Designing a minibinder for a TonB C-terminal domain

The binder covered a surface made of strands, short helices and loops on a TonB C-terminal domain-containing protein from Spirosoma. Aromatic and aliphatic side chains lay there among charged ones. All structures and binding effects described here were predicted by a model, and none is an experimental finding.

The target sequence: MLYHYSRLTFSQLYNSTMTPSQSNTGAINPVFPGGALALQRFVDQTKQPVSPPASETVFVEFVVNVDGSVSDYTVLKGAGMEADLEAVRIVSIMPEWTPGTIDGEPARFKFVLPIPFKD

The starting binder, 90 residues long: NNKDVENFKLLSVTQEIKNGIIKLTIVMTDEDGKPIKVVMTVDKKDEKDMEDYNAVLNLIEYFELAKEEGKKDDLKFIIKRIKKIAKKYQ

Every change was made to the binder, and each design was compared with its parent, the best design up to that point.

The first design combined Asp52Trp and Glu61Asp in the binder's first helix. Asp52 had formed a salt bridge with target Lys110, and Glu61 had rested against target Phe10. The design ranked lower. The binder shifted, with Trp52 lying against Lys110 and Asp61 only grazing target Ser11. Losing the charge pair or shortening the reach toward Phe10 could each have been costly.

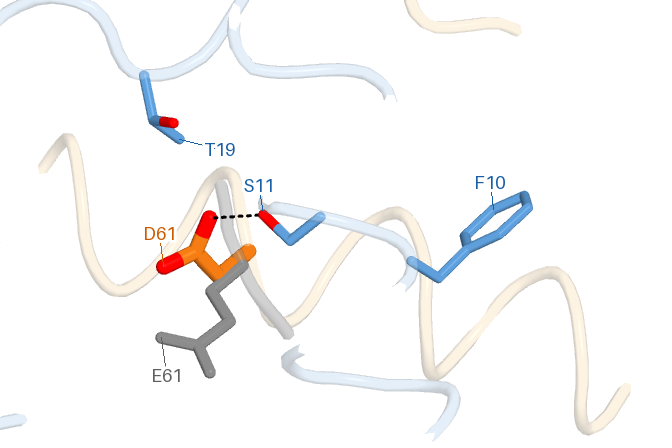
Glu61Asp near target Phe10, Ser11 and Thr19, with the old side chain gray, the new one orange and target residues blue. In every panel, a dashed line is a polar contact in that particular model; the text follows the consensus of the predictions, so the two can differ.

Lys44Thr was paired with Leu59Gly. From a loop, Lys44 had hydrogen-bonded to the backbone of target Thr25, touched Ile102 and formed a salt bridge with Asp103, while Leu59 in the first helix had covered target Val112. Predicted affinity was far lower. The model found no reliable placement for the binder, plausibly because threonine lacks lysine's charge and reach, and glycine leaves no side chain for Val112.

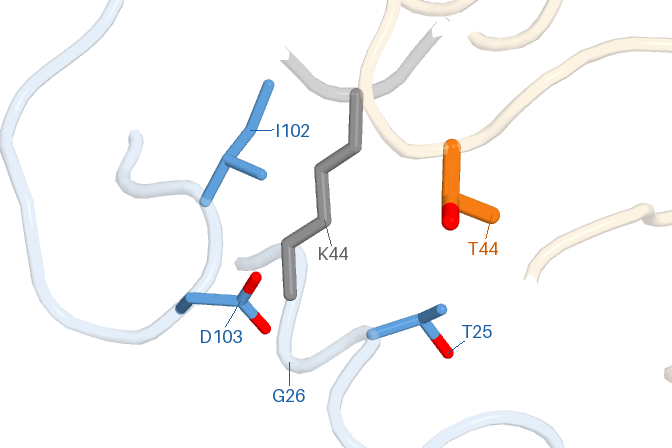
Lys44Thr with target Thr25, Gly26, Ile102 and Asp103.

Glu69Trp replaced a residue late in the first helix that had leaned on target Tyr3. This design came out behind in the prediction. The tryptophan met target Tyr5 instead, the binder moved, and its Asp74 stopped packing against target Thr57. The large ring may have found its new partner at the expense of the surrounding fit.

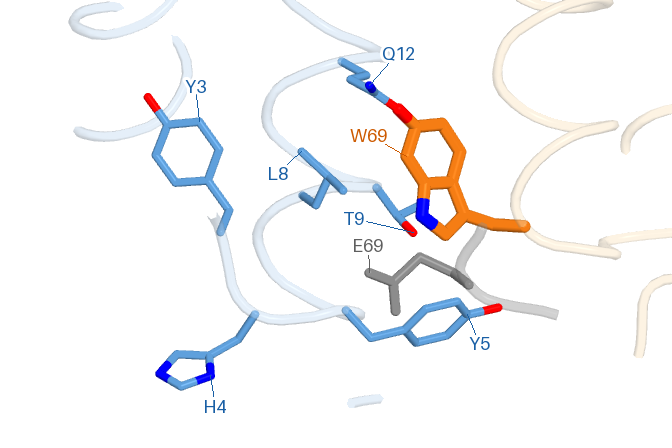
Glu69Trp beside target Tyr3, His4, Tyr5, Leu8, Thr9 and Gln12.

Leu57Glu and Phe77Tyr altered one residue in each helix. Leu57 had only brushed target Phe10 and Tyr14, whereas Phe77 had sat against target Phe59, Leu76 and Lys77. By the model, the design was less likely to bind. In a shifted pose, Glu57 hydrogen-bonded to target Tyr5 and Tyr77 kept all three partners. Added polarity near hydrophobic surfaces may have hurt, though the contacts did not show which change mattered.

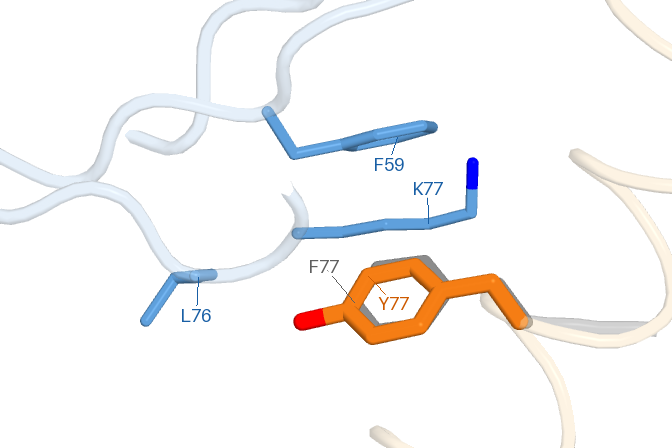
Phe77Tyr with target Phe59, Leu76 and Lys77.

Another design joined Lys71Trp, in the loop between the helices, with Asp74Ser in the second helix. Lys71 had lightly touched target Tyr3, Thr57 and Pro116. Asp74 had hydrogen-bonded to target Tyr3 and Thr57, packed against Thr57 and Phe59, and paired with the charge of Lys77. The design ranked far lower, and no dependable complex emerged. Removing the well-connected carboxylate was a likely cause, although the bulky tryptophan could also have interfered.

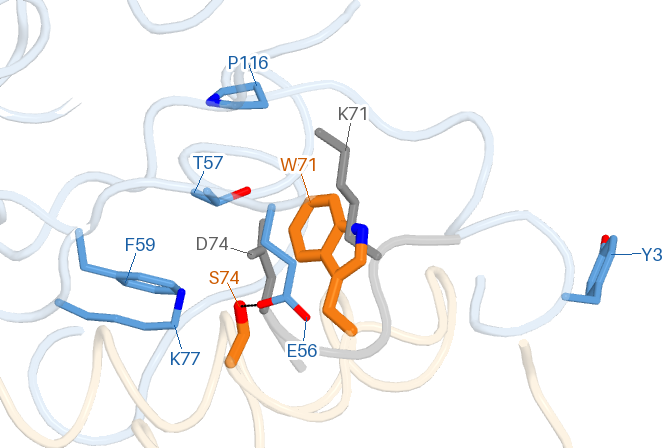
Asp74Ser and Lys71Trp among target Tyr3, Glu56, Thr57, Phe59, Lys77 and Pro116.

Lys71Arg, made alone, kept the positive charge on the loop residue that had skimmed target Tyr3, Thr57 and Pro116. Predicted affinity was lower. Arginine retained only a faint contact with Thr57. Its broader tip may have fitted this edge less well, but such light contacts explained little.

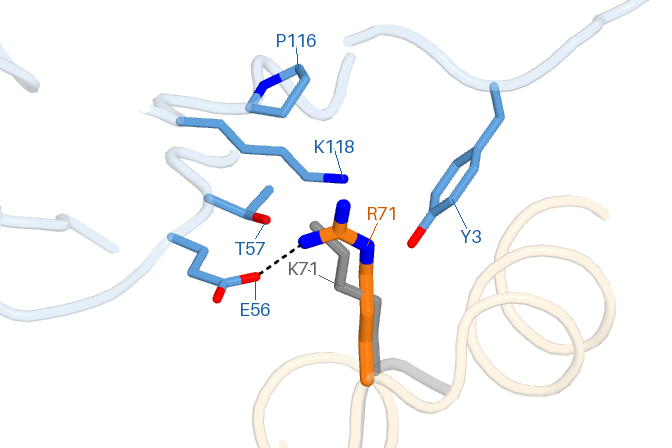
Lys71Arg near target Tyr3, Glu56, Thr57, Pro116 and Lys118.

Lys44Arg made the same substitution at the residue linking target Thr25, Ile102 and Asp103. It came out far behind in the prediction. Arg44 preserved the backbone hydrogen bond and the salt bridge, but packed against Thr25 instead of Ile102. That seemed a small difference for so large a drop, and suggested that the site depended on lysine's shape as well as its charge.

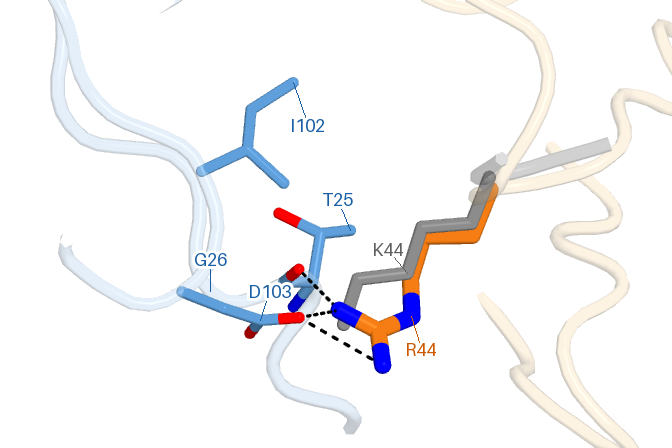
Lys44Arg with target Thr25, Gly26, Ile102 and Asp103.

Glu16Leu and Ile22Thr fell in the binder's first and second strands. Glu16 had no lasting target contact, and Ile22 had rested on target Thr25. The model rated this design far less likely to bind. Leu16 found no partner and Thr22 still touched Thr25, but the pose moved: binder Met50 reached Thr25, and binder Glu61 left target Phe10. A polar group at 22 may have suited the packing poorly, or the leucine may have disturbed the strands.

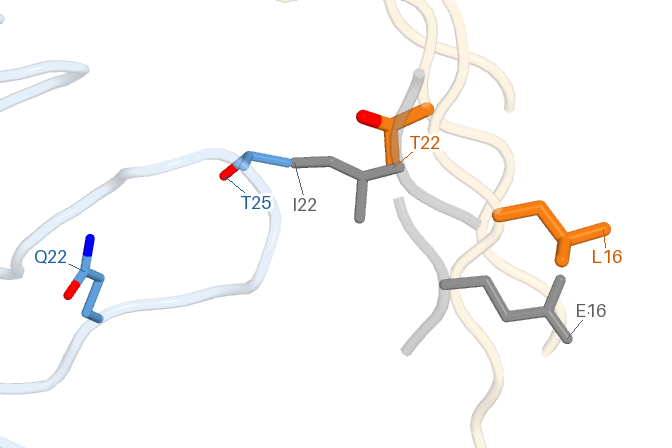
Ile22Thr and Glu16Leu with target Gln22 and Thr25.

Leu65Tyr and Phe77His changed two hydrophobic contacts. Leu65, in the first helix, had lain against target Tyr3 and Tyr5, and Phe77 against target Phe59, Leu76 and Lys77. The design ranked far lower, with no trustworthy binding pose. Tyrosine may have crowded the target's two rings, while the smaller, more polar histidine may have covered its patch poorly.

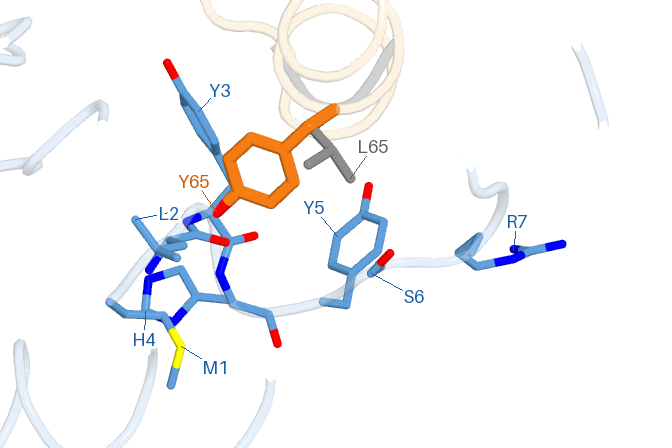
Leu65Tyr, laid onto the parent's pose, beside target residues Met1 through Arg7.

Leu57Asp came with Leu59Val, both in the first helix. The old leucines had, respectively, grazed target Phe10 and Tyr14 and packed against target Val112. Predicted affinity was lower. Neither replacement held a steady contact. Binder Tyr62 gained a hydrogen bond to the Val112 backbone, but binder Glu61 and Ile78 lost target Phe10 and Phe59, respectively. Valine was probably too short for Val112, and both new residues tend to favor helices less than leucine does.

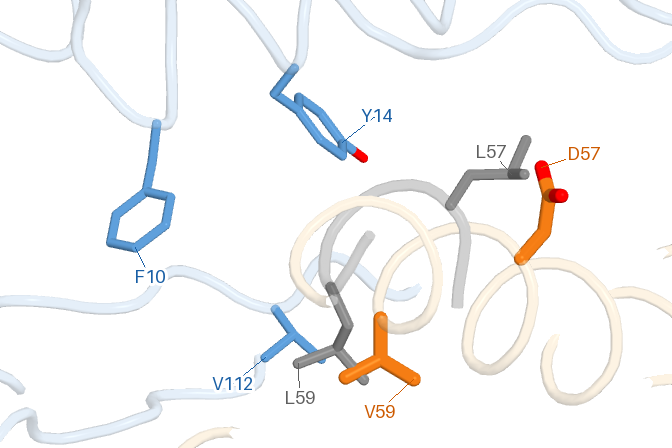
Leu57Asp and Leu59Val with target Phe10, Tyr14 and Val112.

Leu57Gly was combined with Ile85Thr. Leu57 had made its glancing contacts with target Phe10 and Tyr14, and Ile85, in the second helix, had no stable contact. This design ranked higher and became the parent. Neither new residue engaged the target steadily, binder Glu61 left target Phe10, and binder Asp74 lost its salt bridge to target Lys77. The contacts did not explain the gain.

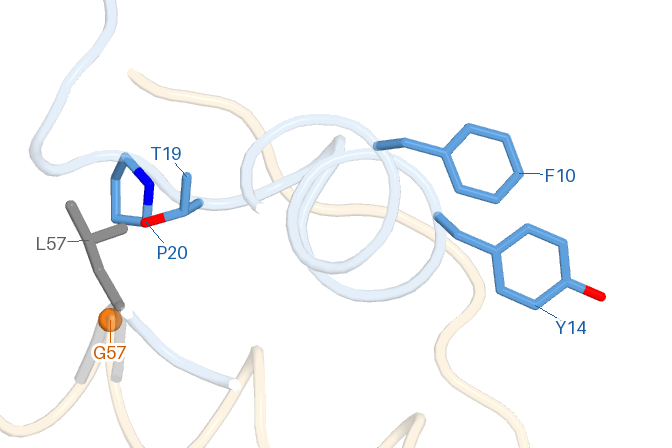
Leu57Gly near target Phe10, Tyr14, Thr19 and Pro20.

Glu51Met changed a first-helix residue that had packed against target Arg108 and Lys110 and formed a salt bridge with Arg108. Predicted affinity was higher, and the change was carried forward. Methionine gave up the salt bridge but kept both packing partners and added target Val63. Its flexible, nonpolar side chain probably suited the surface formed by that valine and the carbon stems of the two basic residues.

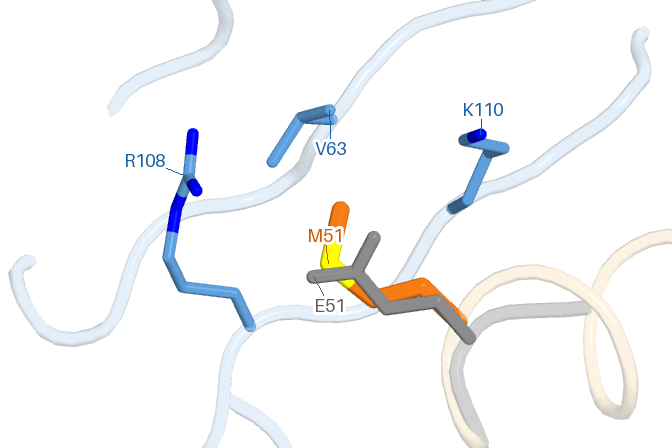
Glu51Met with target Val63, Arg108 and Lys110.

Tyr62Leu and Glu68Lys were both in the first helix. In the current parent, Tyr62 had contacted target Phe10 and Pro114, and Glu68 had just reached target Ser6 and Arg7. The design came out ahead in the prediction, so both changes were kept. Leu62 packed against target Tyr3, Val112 and Pro114, while Lys68 had no steady partner. Binder Leu65 and Lys71 also gained packing against Tyr3, and Asp74 a hydrogen bond to it. The smaller leucine may have let Tyr3 settle in, though its effect was not separated from the charge reversal.

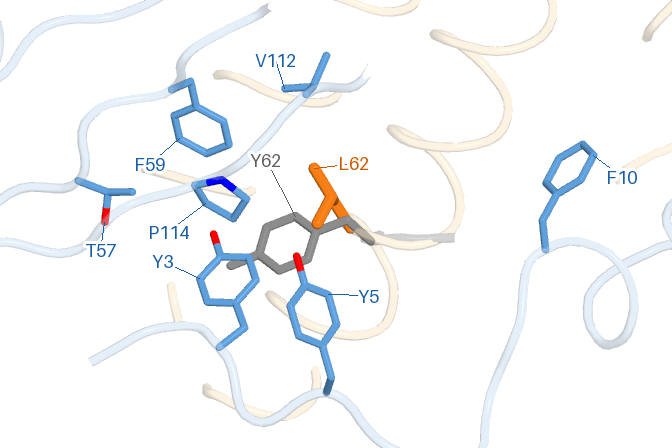
Tyr62Leu among target Tyr3, Tyr5, Phe10, Thr57, Phe59, Val112 and Pro114.

Gly57Leu restored the original leucine, together with Glu69Arg. Gly57 had been in slight contact with target Phe10, and Glu69 with target His4. The design ranked about level with the parent, which was retained. Leu57 made no regular contact, Arg69 brushed target Gln40, and in a shifted pose binder Leu65, Lys71 and Asp74 lost interactions with target Tyr3. The contacts did not account for the tie, which cautioned against crediting glycine alone for the earlier gain.

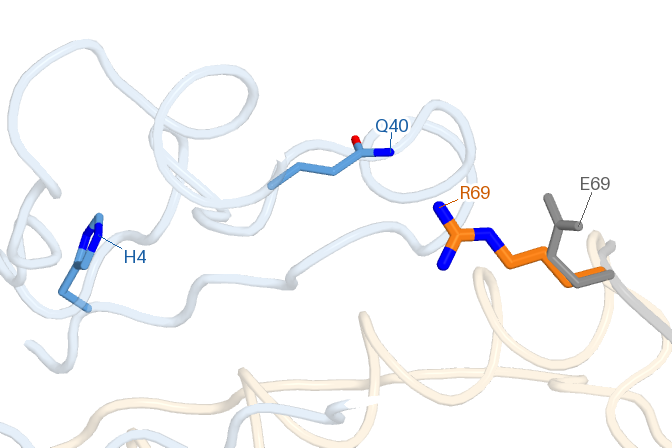
Glu69Arg with target His4 and Gln40.

Ile17Phe and Asn54Arg enlarged two side chains. Ile17, in the first strand, had touched target Asn24 and Thr25, and Asn54, in the first helix, target Phe109. By the model, binding was less likely. Phe17 kept only Asn24, while Arg54 held Phe109, reached target Ala27 and hydrogen-bonded to target Asn29. The binder shifted, its Lys44 packing against Thr25 and its Leu65 leaving target Tyr3. The extra bulk may have displaced it more than the new contacts could repay.

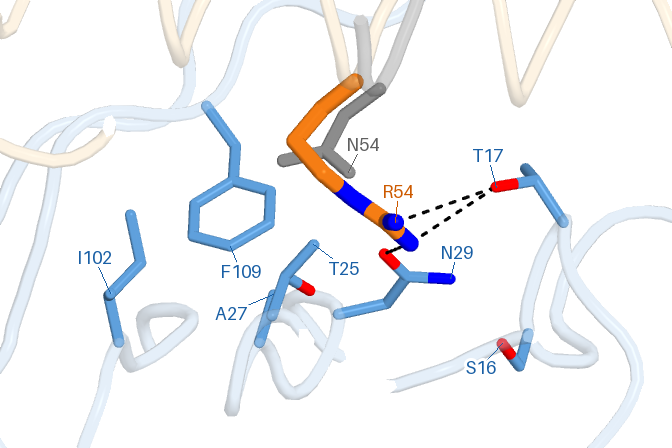
Asn54Arg amid target Ser16, Thr17, Thr25, Ala27, Asn29, Ile102 and Phe109.

Leu59Gly and Ile60Val shortened neighbors in the first helix that had covered target Val112 and Phe10, respectively. Predicted affinity was lower. Both contacts disappeared, as did the packing of binder Asn58 on Val112 and binder Leu65 on target Tyr3. The smaller residues probably left gaps, consistent with the other designs that trimmed Leu59, although none changed it alone.

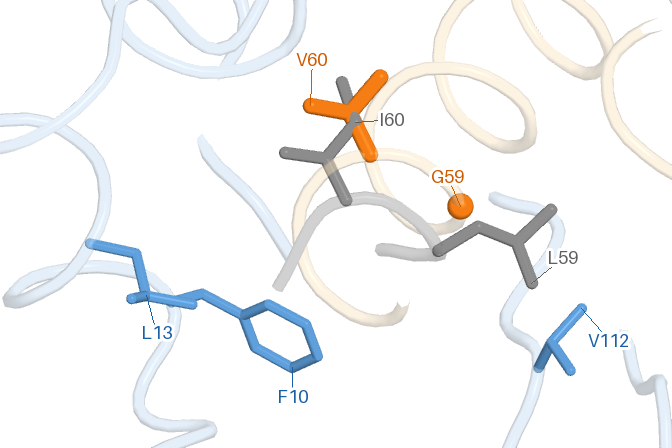
Ile60Val and Leu59Gly with target Phe10, Leu13 and Val112.

Ile22Val removed one carbon from the second-strand residue resting on target Thr25. The prediction was essentially unchanged, and the parent stayed. Valine maintained the contact, and binder Met50 also reached Thr25. A branched nonpolar side chain of either size appeared sufficient here.

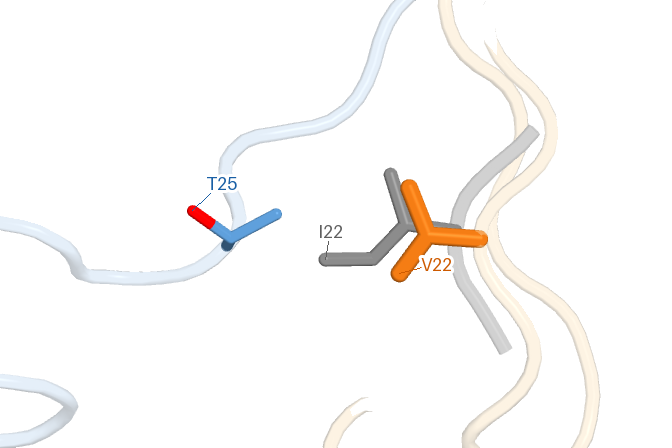
Ile22Val beside target Thr25.

The best design overall carried Glu51Met, Leu57Gly, Tyr62Leu, Glu68Lys and Ile85Thr. It ranked far higher than the starting binder, and the model was confident in its interface.

Its sequence: NNKDVENFKLLSVTQEIKNGIIKLTIVMTDEDGKPIKVVMTVDKKDEKDMMDYNAVGNLIELFELAKKEGKKDDLKFIIKRIKKTAKKYQ

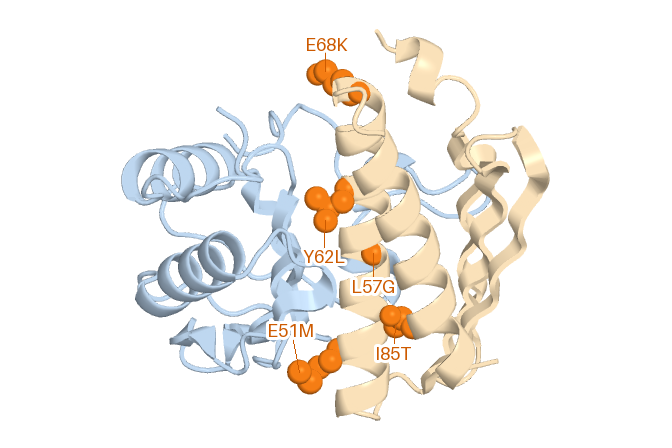
The final complex, with the target pale blue, the binder pale orange and side chains that differ from the start as orange spheres.

The predictions favored nonpolar coverage of the target's strands: binder Met51 against Val63, Arg108 and Lys110, Leu59 against Val112, Leu62 against Val112 and Pro114, and Phe77 against Phe59 and Leu76. Toward the target's N-terminus, binder Leu62 and Leu65 met Tyr3, and Ile60 met Phe10. Target Thr25 accepted either isoleucine or valine at binder position 22.

Among polar contacts, the model preferred lysine at binder position 44, bridging the target's Thr25 backbone and Asp103. The best design also retained Asp74 for hydrogen bonds to target Tyr3 and Thr57, Asn58 for the target's Val112 backbone, and salt bridges from binder Glu47, Asp52 and Arg81 to target Arg108, Lys110 and Glu61, respectively.

The predictions argued against arginine at binder positions 44 and 71 and tryptophan at 69. Less directly, because the changes came in pairs, they disfavored shortening Leu59, removing the Asp74 carboxylate, making positions 22 or 77 more polar, and placing an acid at 57.